# Designing an antibody Fv against a Fusobacterium protein

Our target was the FecR C-terminal domain-containing protein from Fusobacterium.

Target sequence: MKRFTLTIFLILNTLIFSSALNRDIDIIDMPLHEVLAVLSKETGKNLICSKEAKDIVIDTYFNKGEDVNSVLQFLAETYDLSLKKENNTTIFIK

Starting Fv, numbered sequentially along each chain: VH: QVQLVQSGAEVKKPGASVKVSCKASGYTFTDYNMNWVRQAPGQGLEWIGVILPAKGRTWLDQKFKDRVTITVDKSTSTAYMELSSLRSEDTAVYYCARRTDTGVAFAYWGQGTLVTVSS VL: EIVLTQSPATLSLSPGERATLSCRASESASFFGSPSMNWFQQKPGQPPKLLIHATSNLASGVPSRFSGSGSGTDFTLTISSLEPEDFAVYFCQQKWFYTYTFGGGTKVEIK

Modelled complex:
């Protein structure tokens, strides 16, 4: 997948290279704020949540290569949360 | 009222296998993961592993990876833990446990199953 | 892997005294921001009973004489005034990713 990312960068100079997950991520009985810390580290995005959402227990699985924005949207939809984007920050709001 | 009811005590010889059951009631079985924990006599608690009942996926402590199999039967809301190649050190009470409704701590425990391994 | 070390191993006290139980994690779960600890009480022949979750929150039905505190690697369970039913073994527990780790336990026994 690094080869694919590099190829896109070299051919399509204006494209931001892939925002896909670099590994499988297993989330087993984790509070949302901890899940967002893991995803922040994996993606370089600043992911935070409202106080009301922080302790929602998440149980899910993401595969290597899944689109990061799709992962965030899946979490929001599955746990009935809204997303608010401000610059490089995405806020999960209950 | 969440209840976890385990199978009865077992006496086994070294080298044998044991399969402990944990029947869940009072909640939707597939909504919560099931954990297994053991406690040797006079000793502390040791987490064995977890199963995600909806998909049958398991994660085990490294100590147990080669000897433990955790399964579920969704139709009876029952989890199973099988430990093979038993040794005297495996003598313990084996518990199933489920997290709280809103957090990660184990609020619900089975009554325990004593497994005795003796020659 | 996180190792939880509880101290003391045994605490010999009389009813009415204050009990202070320590649990130390081998590393901080500060990656998650606010690391937390769970505490359990266990009496002979019984499964563990949840007392404290998320470091300081009392489980349902647990008397207010129990309290939890701590951060980083150092966590404490306090029983402000021991009652006869409090003489038991106490375990700390922490979750790290998909795994759970328990401390070795502190036995609170009658002097």
């Amino acid at each position: 997948m690094k080869r694919f990312t590099l190829t896109i960068f070299l051919i399509l100079n204006t494209l931001i290279f892939s925002s896909a997950l670099n590994r499988d991520i297993d989330i087993i009985d984790m509070p949302l704020h901890e899940v967002l810390a893991v995803l922040s580290k994996e993606t370089g995005k600043n992911l935070i949540c409202s106080k009301e959402a922080k302790d929602i227990v998440i149980d899910t699985y993401f595969n290597k290569g899944e689109d990061v924005n799709s992962v965030l949207q899946f979490l929001a939809e599955t746990y009935d949360l809204s997303l608010k984007k401000e610059n490089n920050t995405t806020i999960f709001i209950k | 009222q969440v209840q976890l009811v385990q199978s009865g005590a077992e006496v086994k010889k070294p080298g044998a296998s044991v399969k402990v059951s944990c029947k869940a009631s009072g909640y939707t079985f597939t909504d919560y993961n099931m954990n297994w924990v053991r406690q040797a006599p006079g000793q502390g608690l040791e987490w064995i592993g977890v199963i995600l009942p909806a998909k049958g996926r398991t994660w085990l402590d490294q100590k147990f990876k080669d000897r433990v199999t955790i399964t579920v039967d969704k139709s009876t809301s029952t989890a199973y833990m099988e430990l093979s190649s038993l040794r005297s050190e495996d003598t313990a009470v084996y518990y199933c446990a489920r997290r709280t409704d809103t957090g990660v701590a184990f609020a619900y425990w089975g009554q325990g199953t004593l497994v005795t391994v003796s020659s | 892997e996180i190792v939880l070390t509880q101290s003391p191993a045994t605490l010999s006290l009389s009813p009415g005294e204050r009990a202070t139980l320590s649990c130390r994690a081998s590393e901080s779960a500060s990656f998650f921001g606010s690391p937390s600890m769970n505490w359990f009480q266990q009496k002979p022949g019984q499964p563990p009973k949840l007392l404290i979750h998320a470091t300081s929150n009392l489980a349902s039905g647990v008397p207010s004489r129990f309290s939890g505190s701590g951060s980083g690697t150092d966590f404490t369970l306090t029983i402000s005034s021991l009652e006869p039913e409090d003489f038991a073994v106490y375990f700390c527990q922490q979750k790290w990713f998909y795994t759970y780790t328990f401390g070795g336990g502190t036995k609170v026994e009658i002097k």

All the structures and binding effects described here came from computer prediction, not from laboratory measurement.

## The heavy-chain loops and their light-chain neighbours

Due to our first swaps, VH p.Gly103Thr and VL p.Ser36Asp, the predicted interaction was reinforced. VH position 103, in CDR-H3, only grazed target Val57 before and after. VL Ser36, in CDR-L1, had no lasting contact, and its replacement sat near target Asp55, a pairing of like charges that hardly explains a gain. But the binder also resettled. VL Phe31 and Phe32 gave up contacts with the target's helix, while VH Val50 reached target Ile28, and VL Phe97 met target Met30 and formed a backbone hydrogen bond with Glu34. That new seating may have been the benefit, and we carried both swaps forward.

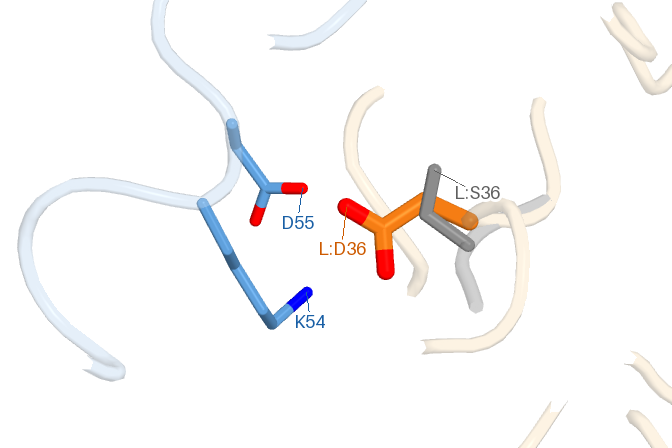
VL p.Ser36Asp near target Lys54 and Asp55, with the old binder laid onto the new pose, the old side chain in gray, the new in orange and target residues in blue. Here and below, any dashes link polar atoms that lie close in one sampled model; the text goes by what most predictions agree on, which may be fewer bonds.

As long as VH p.Leu52Gly and VL p.Phe97Glu were included, the binder was expected to underperform the best design so far. VH Leu52, in CDR-H2, had rested against target Ile28, which glycine could not reach. VL Phe97, in CDR-L3, had covered target Met30, Glu34, Ala37 and Val38, whereas glutamate only skimmed the first two. VH Lys55 also let go of target Tyr61. Lost nonpolar contact was a plausible cause, and we kept neither swap.

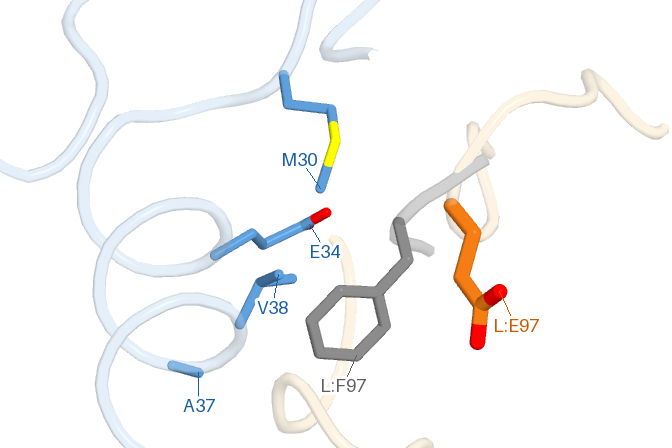
VL p.Phe97Glu beside target Met30, Glu34, Ala37 and Val38.

Next we examined VH p.Asn33Pro with VH p.Lys55Arg. Predicted binding was greatly diminished, and no reliable complex emerged. VH Asn33, in CDR-H1, had hydrogen-bonded to target Asp29 and Asp59, and VH Lys55 to target Tyr61. Arginine preserves lysine's charge, but proline cannot donate a hydrogen bond, which made it the likelier culprit in this rejected pair.

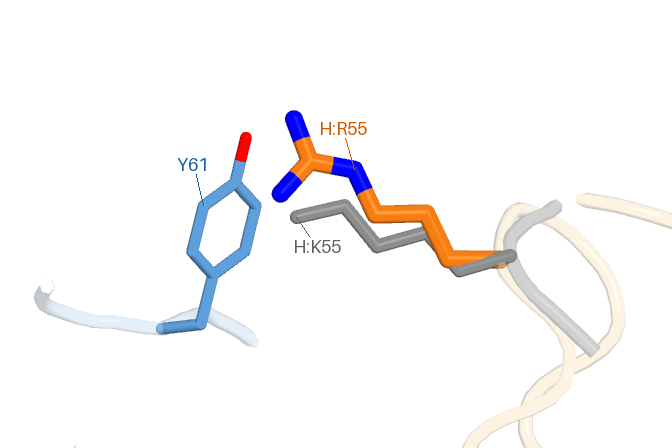
VH p.Lys55Arg near target Tyr61, with the variant laid onto the earlier design's pose.

Introducing VH p.Val104Thr and VL p.Trp96Asp sharply lowered predicted binding, leaving the binder's position uncertain. VH Val104 had leaned on target Val57, and VL Trp96 had just reached target Glu34. Threonine puts a hydroxyl into a nonpolar contact, and aspartate would bring a negative charge toward another. Either could have hurt, and both were dropped.

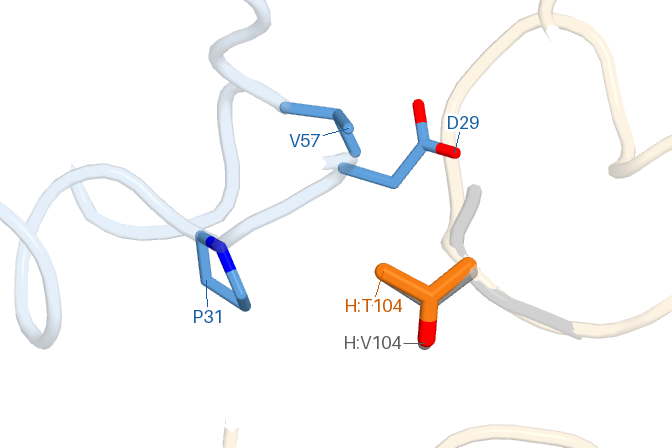
VH p.Val104Thr with target Asp29, Pro31 and Val57.

Then came VH p.Leu52Phe with VL p.Asp36Ser: likely a much poorer binder than the best design so far, without a dependable docking. A rigid ring may have fitted badly where VH Leu52 met target Ile28. Restoring VL serine should have relieved any repulsion from target Asp55, but it also undid part of our earlier gain's pair of swaps. We could not separate the two effects and kept neither change.

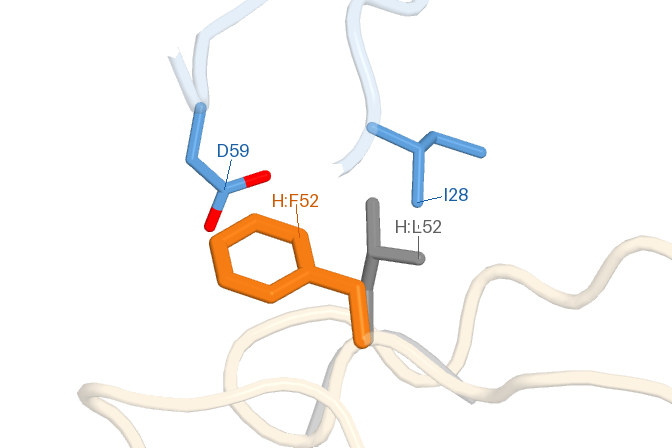
VH p.Leu52Phe near target Ile28 and Asp59, with the variant laid onto the earlier design's pose.

## The target's helix and the strand around Asp26

Due to VL p.Phe32Tyr and VL p.Thr99Gln, the modelled interaction grew stronger. VL Phe32 had made a backbone hydrogen bond with target His33 and lain against Ala37, yet tyrosine only brushed them. VL position 99 had no steady partner either way, and VH Val50 eased off target Ile28. The contacts did not explain this gain. The variant became the best design so far.

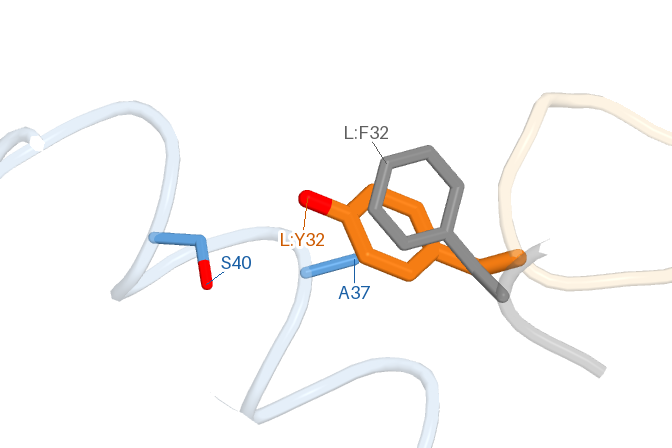
VL p.Phe32Tyr near target Ala37 and Ser40.

With VH p.Arg57Asn and VL p.Tyr100Arg included, the binder was predicted to fall far short of the best design so far. The salt bridge from VH Arg57 to target Asp26 became a neutral hydrogen bond. VL Tyr100 had been just within reach of target Ile28 and Asp29, and arginine grazed only Asp29. VH Val50 regained target Ile28, but VL Phe97 lost target Ala37. Leaving Asp26 without a positive partner may have been costly, and we set the pair aside.

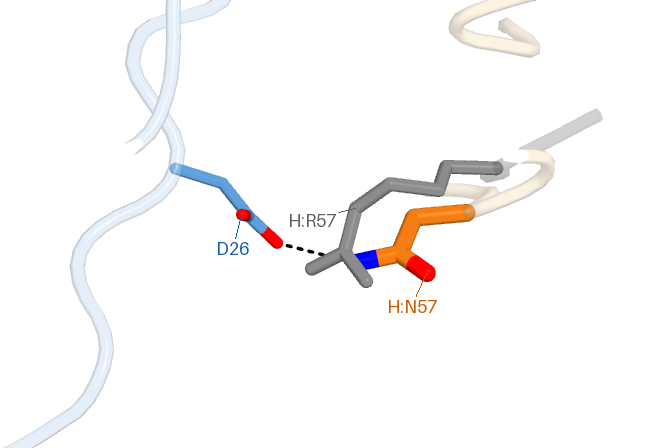
VH p.Arg57Asn beside target Asp26.

We then examined VH p.Arg57Glu with VL p.Tyr98His. Computed binding was heavily diminished, so neither stayed. The glutamate, now sharing the charge of target Asp26, found no stable contact. VL Tyr98 had hydrogen-bonded to that residue's backbone and reached target Met30, while histidine lay along Asp26, Ile27 and Ile28 without the bond. As the binder moved, VH Val104 picked up target Pro31, but VH Trp59 lost target Ile28 and VL Phe97 lost target Glu34. The hold on both strand and helix seemed to have suffered.

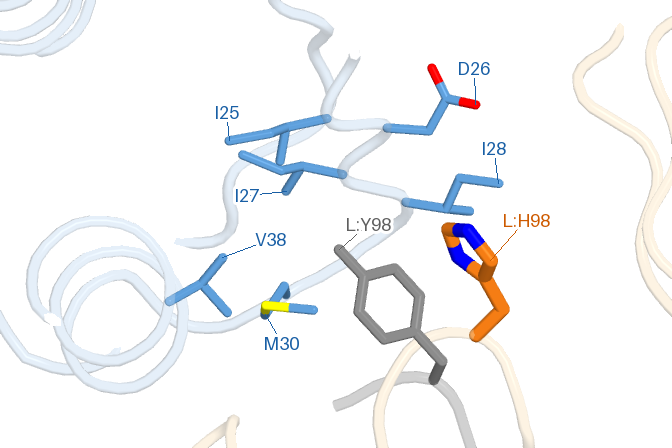
VL p.Tyr98His among target Ile25, Asp26, Ile27, Ile28, Met30 and Val38.

Introducing VL p.Tyr32Arg and VL p.Lys95Tyr cut predicted binding severely, and no convincing complex formed. VL Tyr32 had made only glancing contact with the helix. VL Lys95, however, had hydrogen-bonded to the backbone of target Ile28 and Asp29. Lysine's flexible, positive tip suits backbone carbonyls in an acidic loop, and tyrosine probably could not stand in for it. We discarded both.

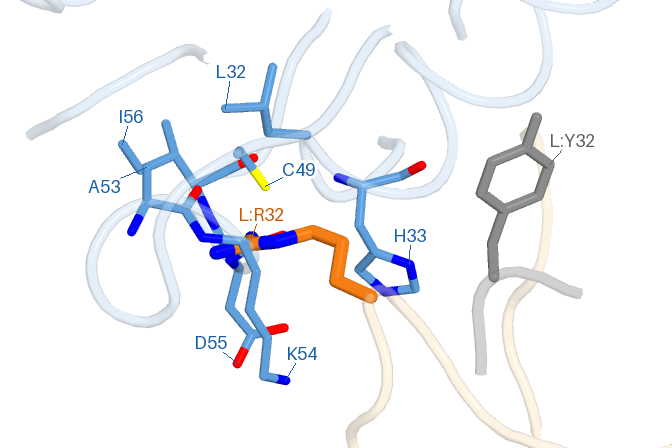
VL p.Tyr32Arg near target His33, Lys54 and Asp55, with the variant laid onto the earlier design's pose.

## Around target Ile28, Val57 and Glu34

Now VH p.Thr103Ile with VL p.Phe97Asn: likely a far weaker binder, and one that could not be placed with confidence. VH Thr103 had been at the fringe of target Val57, but VL Phe97 had spread across target Glu34, Ala37 and Val38. A small polar amide would cover that largely nonpolar patch poorly, so we suspected the lost ring. The best design so far stood.

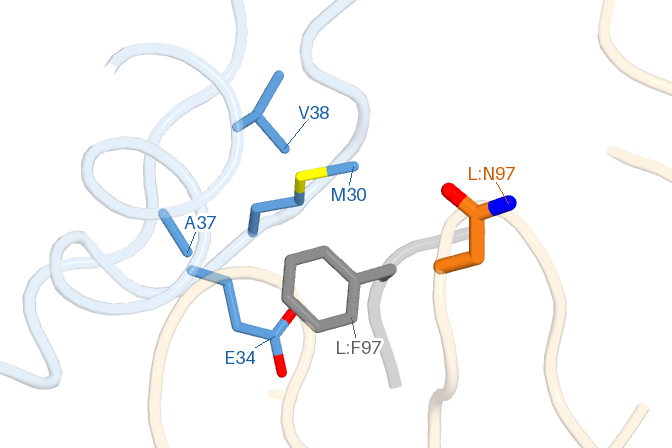
VL p.Phe97Asn near target Met30, Glu34, Ala37 and Val38, with the variant laid onto the earlier design's pose.

Due to VH p.Val50Leu and VH p.Arg99Tyr, the predicted interaction was badly undermined, with no trustworthy binding position. VH Val50 had sat at the edge of target Ile28, where a larger residue might crowd. VH Arg99 had lain against target Val57 and formed a salt bridge with Asp29, something tyrosine cannot do. That looked the more serious loss, and neither swap went forward.

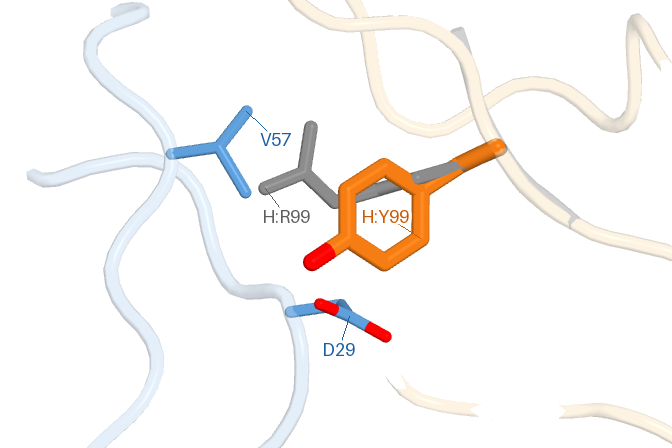
VH p.Arg99Tyr near target Asp29 and Val57, with the variant laid onto the earlier design's pose.

As long as it carried VH p.Trp59Tyr and VL p.Tyr98His, the binder was expected to trail well behind the best design so far. Locally things looked reasonable. VH Tyr59 kept target Ile28 and added a hydrogen bond to Asp26, and VL His98 preserved the bond to that residue's backbone, although it lost target Met30. But the binder moved, gaining contacts with target Pro31 and Val38 while VL Phe97 came away from target Glu34 and Ala37. Both histidine variants had now lost Met30 and Glu34 contacts, suggesting that VL Tyr98 helped seat the loop. We rejected this pair too.

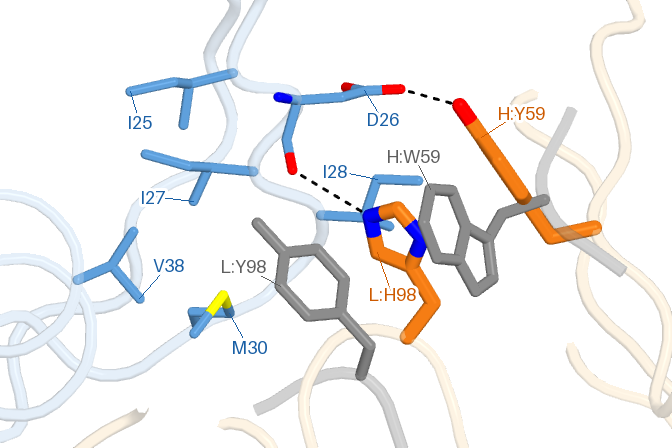
VL p.Tyr98His and VH p.Trp59Tyr near target Asp26, Ile27, Ile28 and Met30.

Here we examined VH p.Arg57Ile with VL p.Tyr32His. Predicted binding was diminished, and we retained neither. VL His32 drew closer to the helix than tyrosine had, with a backbone hydrogen bond to target His33 and contact with Ala37. VH Ile57 still touched target Asp26 but offered no salt bridge. Once again, a variant that left this aspartate without a positive partner had fallen behind.

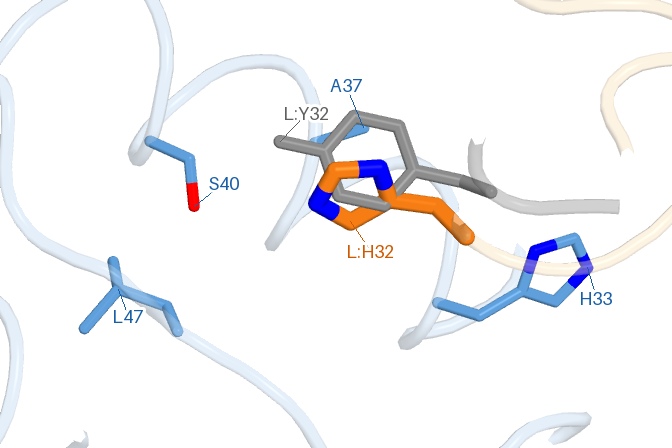
VL p.Tyr32His near target His33, Ala37, Ser40 and Leu47.

Introducing VH p.Thr102Arg and VH p.Thr103Tyr left predicted binding about intact. Both threonines had only skirted target Val57, as did their larger replacements, and position 102 lost its faint contact with target Asp55. Other changes were scattered, with VL Tyr32 reaching target Lys54 and VL Tyr98 easing off target Asp26. This tip of CDR-H3 apparently had room to spare, but with no gain we kept the threonines.

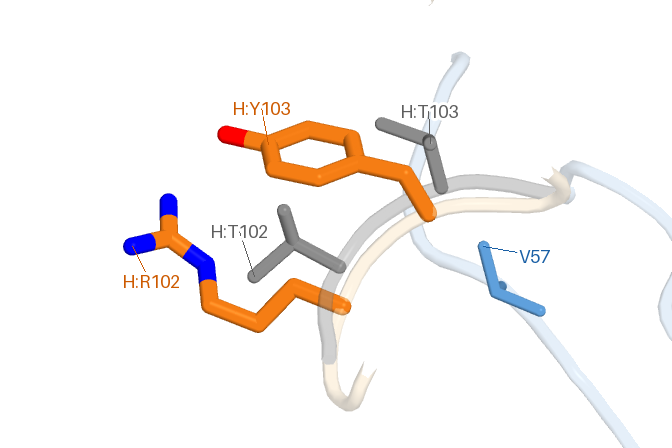
VH p.Thr102Arg and VH p.Thr103Tyr beside target Val57.

Next, VH p.Arg99Val with VL p.Phe97Leu: likely a much worse binder, for which no reliable complex was found. Valine removed the salt bridge from VH Arg99 to target Asp29. Leucine stayed nonpolar but lacked the broad face that VL Phe97 had laid over target Glu34, Ala37 and Val38. Either loss could have been enough, so both original residues remained.

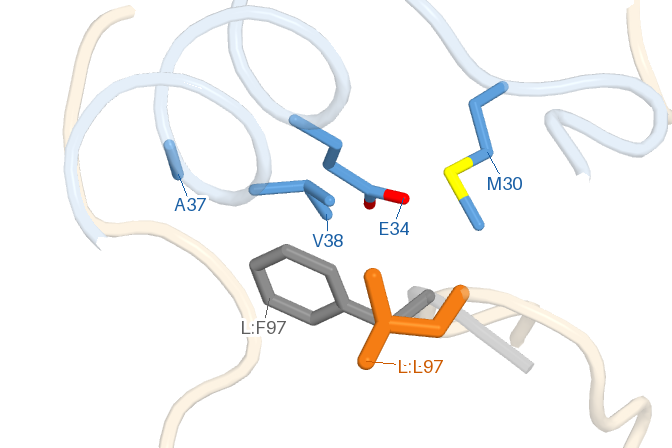
VL p.Phe97Leu near target Met30, Glu34, Ala37 and Val38, with the variant laid onto the earlier design's pose.

## The target's aspartates and the rim of the site

Due to VH p.Leu52Lys and VH p.Thr102Ser, the computed interaction was strengthened. VH Leu52 had offered only contact with target Ile28. Lysine kept that and added salt bridges to target Asp26 and Asp59, plus hydrogen bonds to the backbone of Ile27 and Thr60. VH Arg57 gave up its own bridge to Asp26, and VH Val50 closed in on Ile28. VH Ser102 remained as distant from target Asp55 and Val57 as threonine had been. Lysine's greasy stem and charged tip were therefore the likely source of the gain, and this became the best design so far.

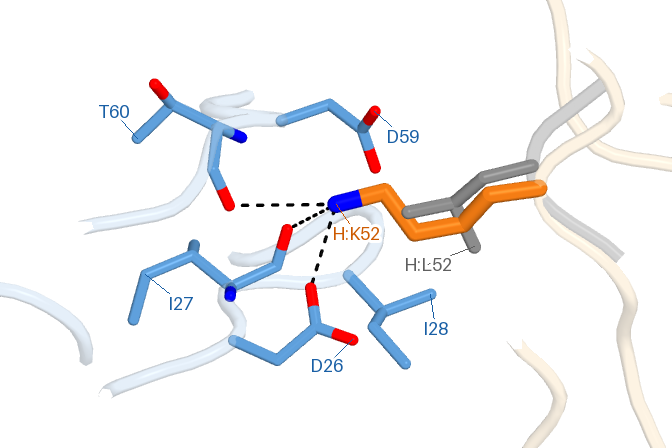
VH p.Leu52Lys among target Asp26, Ile27, Ile28, Asp59 and Thr60.

With VH p.Ser102Thr and VL p.Tyr32Arg included, the binder was predicted to track the best design so far closely. VH position 102 stayed peripheral. VL Arg32 traded tyrosine's contact with target Ala37 for a hydrogen bond to Asn46, and VH Arg57 recovered its bridge to target Asp26. Nothing was adopted, but the result supported two earlier suspicions: VH Lys52 probably mattered more than Ser102, and VL p.Lys95Tyr had probably done the damage when paired with this same arginine.

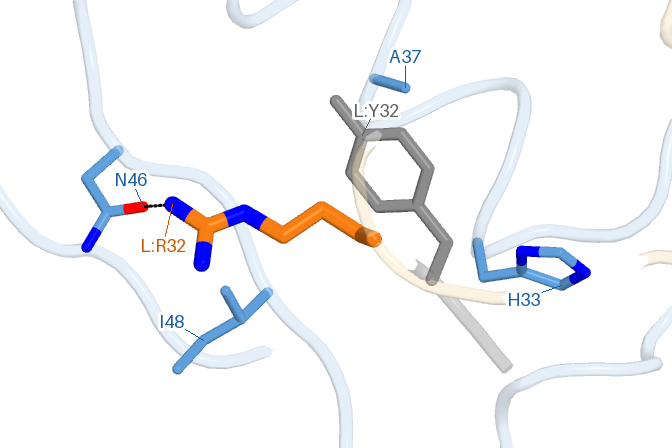
VL p.Tyr32Arg near target His33, Ala37, Asn46 and Ile48.

We also examined VH p.Asn33Asp with VH p.Val104Thr. Predicted binding was greatly diminished, with no credible docking, and both were dropped. Aspartate would place a negative charge where VH Asn33 had hydrogen-bonded to target Asp29 and Asp59. Threonine again put a polar group where VH Val104 met target Val57. It had featured in both setbacks at that position, though never alone.

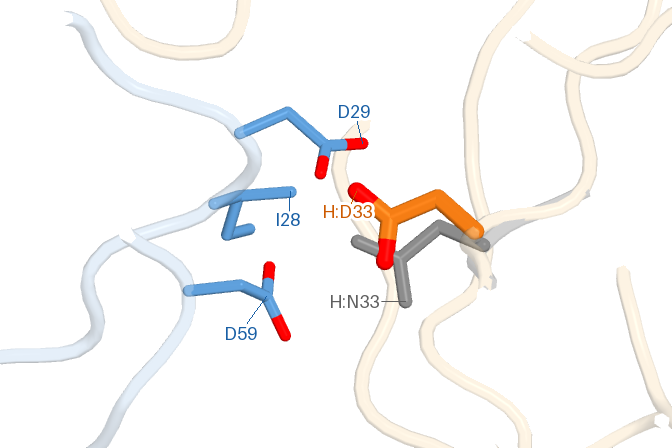
VH p.Asn33Asp near target Ile28, Asp29 and Asp59, with the variant laid onto the earlier design's pose.

## What this target wants from a binder

The best design overall carried VH p.Leu52Lys, p.Thr102Ser and p.Gly103Thr, together with VL p.Phe32Tyr, p.Ser36Asp and p.Thr99Gln. It was predicted to bind far better than the starting Fv, with a confidently modelled interface.

Final sequence: VH: QVQLVQSGAEVKKPGASVKVSCKASGYTFTDYNMNWVRQAPGQGLEWIGVIKPAKGRTWLDQKFKDRVTITVDKSTSTAYMELSSLRSEDTAVYYCARRTDSTVAFAYWGQGTLVTVSS VL: EIVLTQSPATLSLSPGERATLSCRASESASFYGSPDMNWFQQKPGQPPKLLIHATSNLASGVPSRFSGSGSGTDFTLTISSLEPEDFAVYFCQQKWFYQYTFGGGTKVEIK

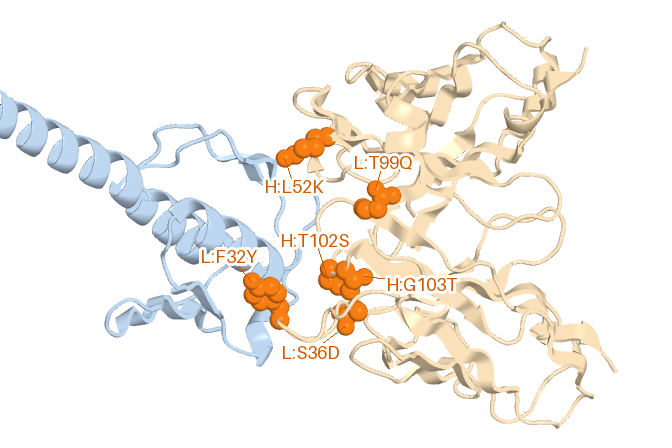
The whole final complex, with the target in pale blue, the binder in pale orange and the side chains that differ from the start as orange spheres.

The predictions favored positive charges and hydrogen-bond donors facing the target's Asp26, Asp29 and Asp59. That meant lysine at VH 52, arginine at VH 99, asparagine at VH 33, and lysine at VL 95 for the nearby backbone. Arginine was also preferred at VH 57, although its replacements were all tried before VH Lys52 arrived.

Around those charges, the predictions favored nonpolar cover: VH Val50 and Trp59 on target Ile28, VH Val104 on target Val57, VL Tyr98 over target Ile28 and Met30, and VL Phe97 against the helix at Glu34 and Val38. VH 102, VH 103 and VL 32 appeared more forgiving.

They argued against acidic residues facing that aspartate cluster, against removing its positive partners, and against shrinking the rings at VL 97 and 98. Because the swaps always came in pairs, each of these preferences remained an inference about a single position.